Changes to an antibody Fv against a Dactylosporangium PPOX class F420-dependent enzyme

The target enzyme: MSTLPPDLRTLIESGPLVHLSTINPDGSPQVTVIWVGLDGDDLVSGHMSRYRKLRNIERDPRVALSFTAPRTPDVFLNHYAVLQAHATIEPSEAGAWDLLDRLTKVYMSPDAGFPAPKGPGYIVRYRIGRVTGVGPWTTPPA

The starting Fv: VH: QVQLQQPGSELVRPGASVKLSCKASGYTSTSYWTHWVKQRPGQGLEWIGNIRLDTGAKNYNEKFKRKATLTVDTSSNTAYMELSSLTSEDSAVYFCTVQSYQYWGQGTSVTVSS VL: DVVMTQTPLSLPVSLGDQASISCRSSQSVQLFEGINFLHWYLQKPGQSPKLLIYKASDRESGVPDRFSGSGSGTDFTLKISRVEAEDLGVYFCSQSNFKSSTFGGGTKLEIK

Co-folded model of the target and the binder:
Amino acid sequence: MSTLPPDLRTLIESGPLVHLSTINPDGSPQVTVIWVGLDGDDLVSGHMSRYRKLRNIERDPRVALSFTAPRTPDVFLNHYAVLQAHATIEPSEAGAWDLLDRLTKVYMSPDAGFPAPKGPGYIVRYRIGRVTGVGPWTTPPA
Amino acid sequence: QVQLQQPGSELVRPGASVKLSCKASGYTSTSYWTHWVKQRPGQGLEWIGNIRLDTGAKNYNEKFKRKATLTVDTSSNTAYMELSSLTSEDSAVYFCTVQSYQYWGQGTSVTVSS
Amino acid sequence: DVVMTQTPLSLPVSLGDQASISCRSSQSVQLFEGINFLHWYLQKPGQSPKLLIYKASDRESGVPDRFSGSGSGTDFTLKISRVEAEDLGVYFCSQSNFKSSTFGGGTKLEIK
């Protein structure tokens, strides 16, 4: 049974740019822009190197993800989602590249491909907890 | 192990067409792009275009849009490039390559000769 | 369009020399997450190009560590610390985007 609201799933599948917040060693936030896909109710992202955001997640798995829906003429304010999540890192022989190549077809165009040779990388998996923002996916504050 | 098989050479007449093949093996997915690259003797590499094996989606370098036609046969994991209206300018080695140029075929030498 | 410029066009060496090949792009090759989508190939006579270095500095499996790549953005260098006979041939850099690629004009590494 899916725990993601259907409208949120649809938004994620449309390829919004996602702002990922991770926690630096000194407790300050790091924000980066990523592509995400779905694996069941989990969000996933692919990475070809062990970037600082991945080292941050390994130390402290608490993350936040934020992304907006496209502007619709009949909607006064854009809808957006804010997700609190726990992230895990999965090293892969080719899975991260395969994910990036699939996501290239979503984020760029169906006739595009990821422009690097296939190689090892990392999949980051985001187990979603609280969902907030403005839209049909909002969860009331506790 | 990914391997790309191309015929070694083709001898063709001016004004004719030739259809070059690139058969992939050792690949478990059909969602990859096959790229075609031209190399004239003693010269650099020119990208001709690409085609996605599973969908037939394709992109062409504008220089080759009237010269080359890319097709696929997904059941045999084979990409094709047809070169039309051949002239001496088309005499070259033609490579196929996949996985963002990680694996290359051995090339087909096309000679256009009267 | 991205233009890739390689220098030198010909690089005569003695075996055991250090060699250095430059590649410059007309635009940044960083398209995603700071990744430099710049790759290096060696083409030996009568053979197809072989991938040596990808993402500017990562060696392909089986490539000796005497090959190293460096640079970021628009300026890139391939270095060979001690040239061996098997290293002779033409070196190409390339920039790839999500749909197409452009190649440098090549650098011929040859014996003095």

The site centred on the target loop from P110 to K118, flanked by helix residues L100, T104, K105 and M108 and by W35, H47, M48 and K53. Binder residues are labelled heavy or light and numbered sequentially along each chain; unlabelled residues are the target's. All structures were predicted, and each outcome came from comparing computed interfaces, not from measurement.

1. Against the baseline, initially the starting Fv, the candidate with S to F at heavy position 100 roughly tied on predicted affinity. The serine had hydrogen-bonded to the backbone of F114 and A116 and rested against A116 and P117. The phenylalanine lost those bonds and lay along G113 through A116, so added packing may have offset lost polar contacts. The serine stayed.

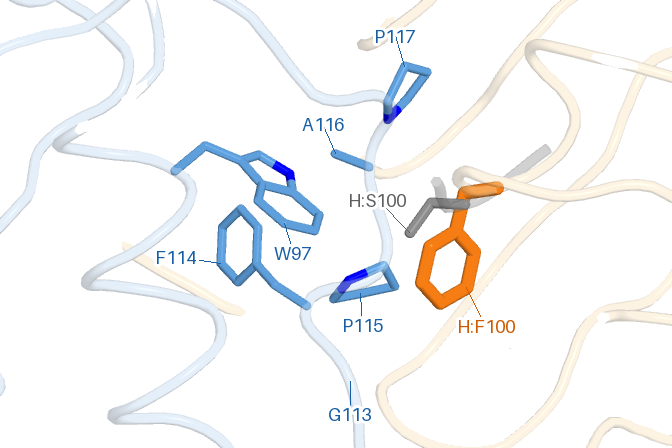
S to F at heavy position 100, with the old side chain gray, the new one orange, and target W97 and G113 through P117 blue. These views use one predicted model apiece and draw its polar contacts as dashes; a bond that most other predictions lack is treated as absent in the text.

2. Introduced into this binder, W to F at heavy position 33 was a predicted improvement for binding. The tryptophan had packed against D111 and A112; the phenylalanine kept both and also reached G113. The smaller ring probably sat more snugly against this stretch, where alanine and glycine leave the backbone accessible. This candidate became the baseline.

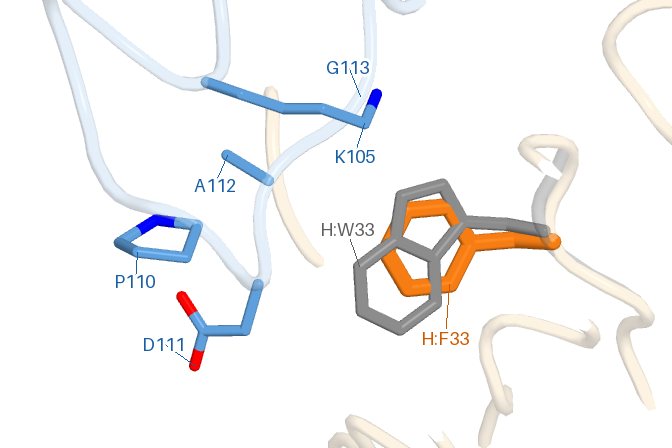
W to F at heavy position 33, with target K105 and P110 through G113.

3. The candidate with F to K at light position 98 lost a great deal of predicted affinity. The phenylalanine had nestled among W35, T104, M108 and P115, its backbone hydrogen-bonded to that of G113. With lysine, the complex could not be modelled reliably. A flexible, charged side chain was presumably a poor substitute for a ring in that largely nonpolar patch, and the change was dropped.

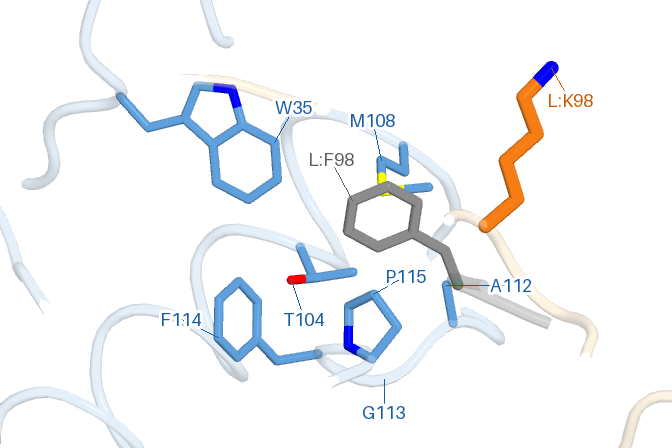
F to K at light position 98, with target W35, T104, M108 and A112 through P115.

4. With N to Y at light position 97, the modelled complex seemed far more loosely bound. The asparagine had only grazed G113 and P115, and the tyrosine candidate had no dependable placement, so direct contacts did not explain the loss. One possibility was that the change disturbed the loop carrying light F98. The baseline stood.

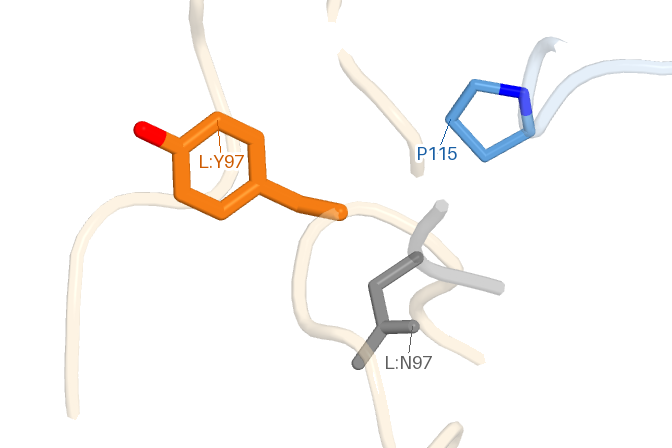
N to Y at light position 97, beside target P115.

5. Following N to G at light position 97, the binder was predicted to hold the target much less tightly, and the change was discarded. Again the pose was uncertain. Since removing the side chain also hurt, excess bulk could not be the whole story. Asparagine often shapes turns by hydrogen-bonding to nearby backbone, and it may have done so here.

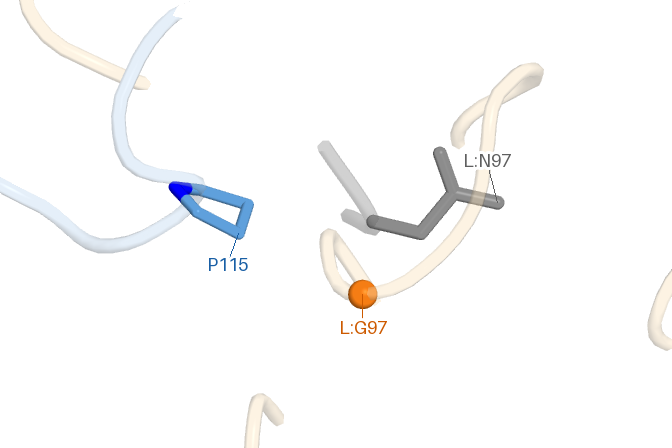
N to G at light position 97, beside target P115.

6. When I was changed to G at light position 35, predicted binding stayed about where it was. The isoleucine had leaned on M48, whereas the glycine made no lasting contact with the target. That hydrophobic touch apparently contributed little. The baseline kept its isoleucine.

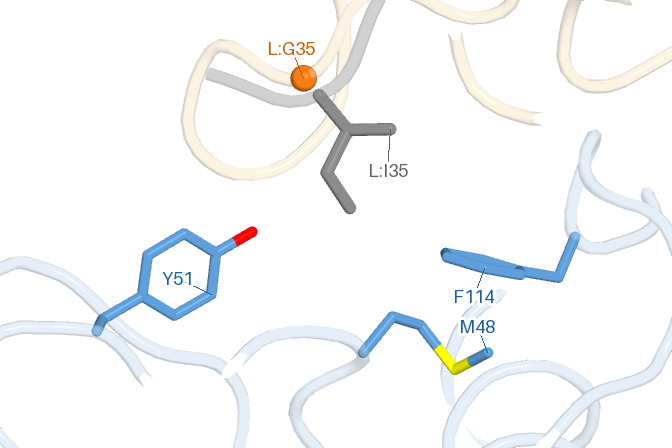
I to G at light position 35, with target M48, Y51 and F114.

7. Against the baseline, the candidate with N to M at light position 97 lost heavily on predicted affinity. It gave no trustworthy pose to compare with the asparagine's faint contacts. A flexible nonpolar side chain had now fared like tyrosine and glycine, suggesting that the loop depended on asparagine's particular size and polarity. The asparagine remained.

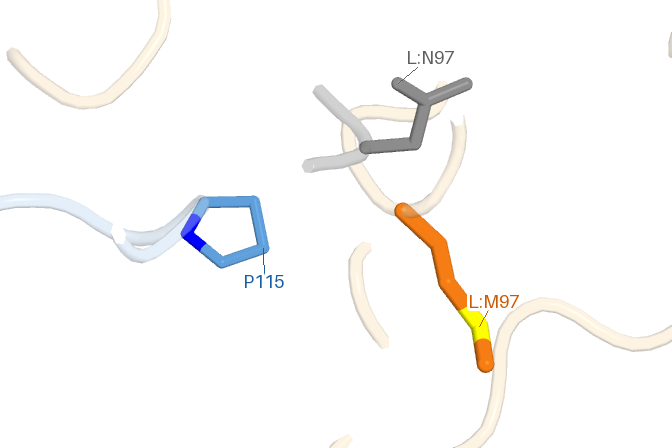
N to M at light position 97, beside target P115.

8. Introduced into the baseline, F to I at light position 37 was a setback for predicted binding. The ring had spanned F114, P115 and A116, while the isoleucine reached only P115. Light L31 picked up a contact with P115, and light I35 lost its contact with M48. A shorter, branched side chain seemed unable to cover the target loop as the flat ring had, and it was not kept.

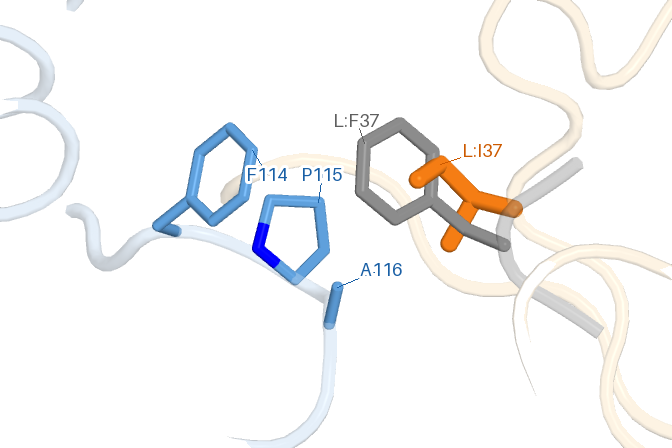
F to I at light position 37, with target F114, P115 and A116.

9. The candidate combining H to Y at light position 39 with F to P at light position 98 lost much of its computed affinity and was set aside. The histidine had hydrogen-bonded to the P115 backbone and packed against A116 and P117; the new arrangement was too uncertain to read. Tyrosine might have crowded that spot, while proline removed the ring contacting W35 and M108 and would have constrained the backbone. Their separate effects were unresolved.

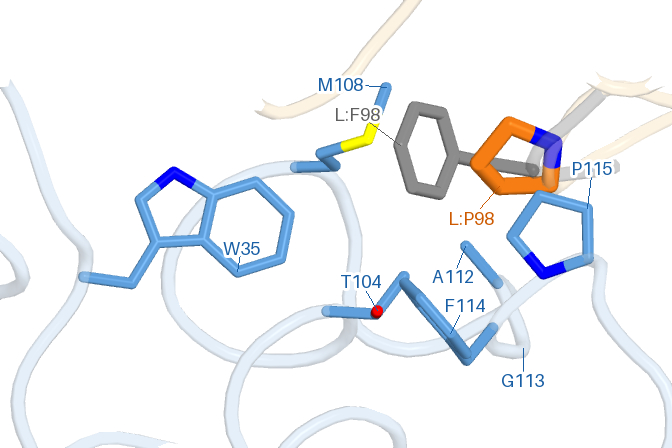
F to P at light position 98, with target W35, T104, M108 and A112 through P115.

10. With F to N at light position 98 and K to R at light position 99, the predicted complex seemed much more weakly held. The lysine had formed a salt bridge with D111 and lain against D111 and A112. No reliable pose emerged for the pair. Arginine preserves the charge, so I suspected the missing ring, as in candidate 3, although the arginine was never tested alone. Neither change was retained.

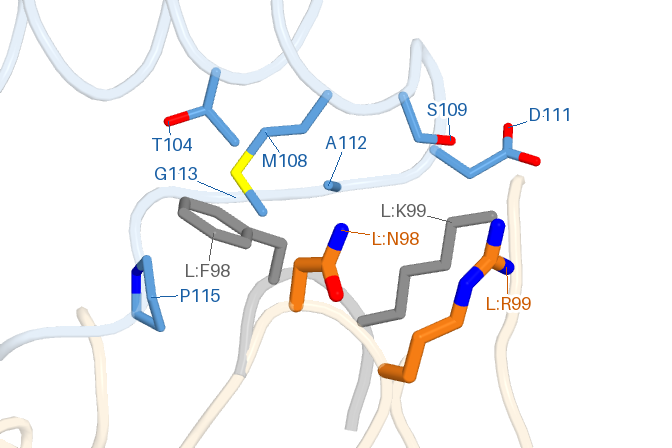
F to N at light position 98 and K to R at light position 99, with target residues including T104, M108, D111 and P115.

11. Following S to T at heavy position 31, the binder was expected to bind about as tightly as the baseline. Both side chains merely brushed D101 and K105, so the extra methyl group apparently found little to do at this edge of the site. The serine was left in place.

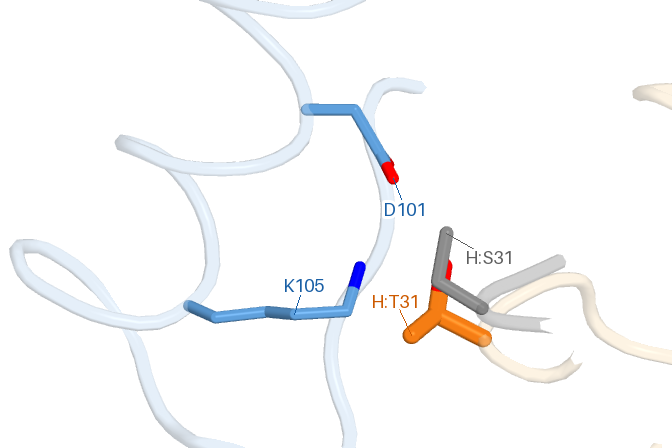
S to T at heavy position 31, with target D101 and K105.

12. With N to T at heavy position 59 and N to F at light position 97, computed binding went down sharply. Heavy N59 had hydrogen-bonded to the D111 backbone, but the candidate could not be placed well enough to tell whether threonine did. Losing light N97 could have sufficed, given the earlier single changes there, which left the heavy change's effect unknown. Both were dropped.

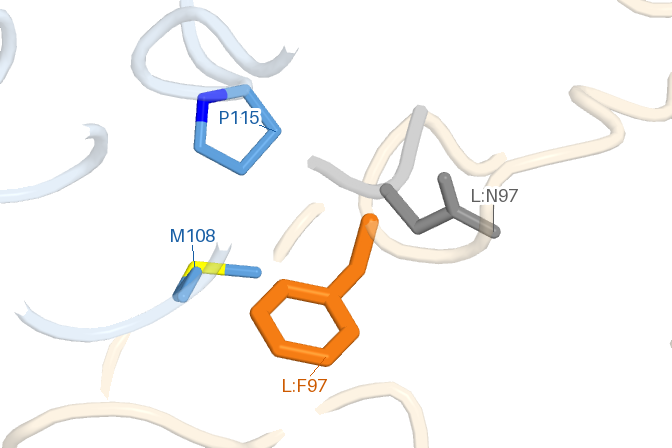
N to F at light position 97, with target M108 and P115.

13. Against the baseline, the candidate with Y to G at heavy position 101 won on predicted affinity. Neither residue touched the target consistently, but neighbouring heavy S100 gained a hydrogen bond to the P115 backbone. Removing the ring or freeing the backbone may have let heavy CDR3 settle better against the target. This became the baseline, with heavy F33 carried along.

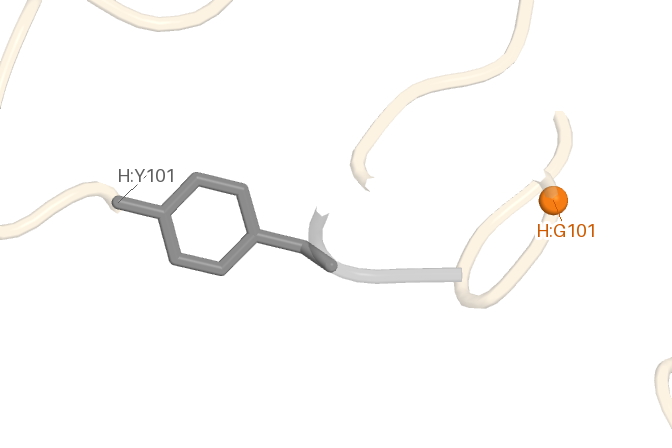
Y to G at heavy position 101, with the old binder laid onto the new pose and no target residue close enough to draw.

14. Introduced together, V to A at light position 29 and L to V at light position 38 improved predicted binding. Neither position made a persistent target contact before or after, yet light F98 gained packing against F114. The smaller side chains may have shifted light CDR1 and the adjacent CDR3, though that was only an inference, and neither change could be credited alone. Both were kept.

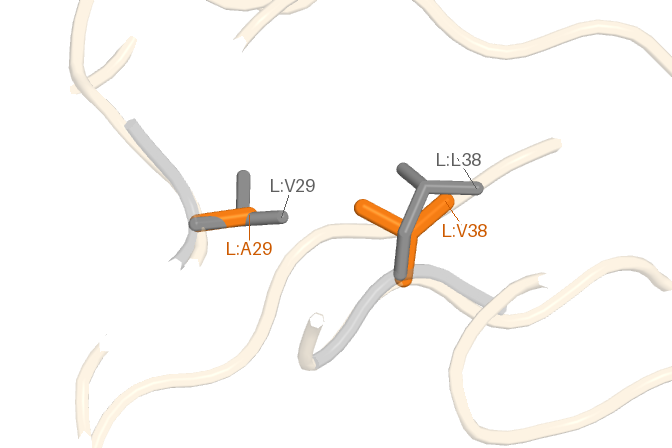
V to A at light position 29 and L to V at light position 38, with no target residue near enough to draw.

Candidate 14 was the best overall: VH: QVQLQQPGSELVRPGASVKLSCKASGYTSTSYFTHWVKQRPGQGLEWIGNIRLDTGAKNYNEKFKRKATLTVDTSSNTAYMELSSLTSEDSAVYFCTVQSGQYWGQGTSVTVSS VL: DVVMTQTPLSLPVSLGDQASISCRSSQSAQLFEGINFVHWYLQKPGQSPKLLIYKASDRESGVPDRFSGSGSGTDFTLKISRVEAEDLGVYFCSQSNFKSSTFGGGTKLEIK

It carried heavy F33 and G101 with light A29 and V38, and was predicted to bind far better than the start, with a confidently modelled interface. Among the contacts new since the start, heavy Y32 packed against W97 and hydrogen-bonded to D98 and K118, while heavy Q102 lay against P117 and K118 and bonded to the K118 backbone.

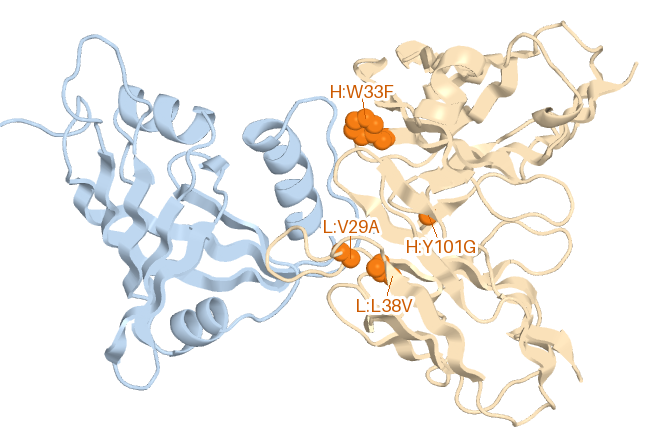
The whole final complex, with the target pale blue, the binder pale orange and side chains differing from the start as orange spheres.

For this target, the predictions favored a binder that gripped the P110 to K118 loop with rings and hydrogen bonds to its backbone. They preferred phenylalanine at light 98 among W35, M108 and P115, over isoleucine at light 37, and over tryptophan at heavy 33. Light F32, never varied, added packing against W35, L100 and F114. Polar side chains at light H39 and heavy R52, N59 and S100 engaged the loop's backbone, although phenylalanine was tolerated at heavy 100. Light K99 and E33 supplied opposite charges for target D111 and K53, respectively.

Behind the contact surface, the predictions favored keeping light N97 and using smaller residues at heavy 101 and, as a pair, light 29 and 38. The changes tried at heavy 31 and light 35 mattered little. The things to avoid were giving up the rings at light 37 and 98, and treating light N97 as replaceable because it hardly met the target.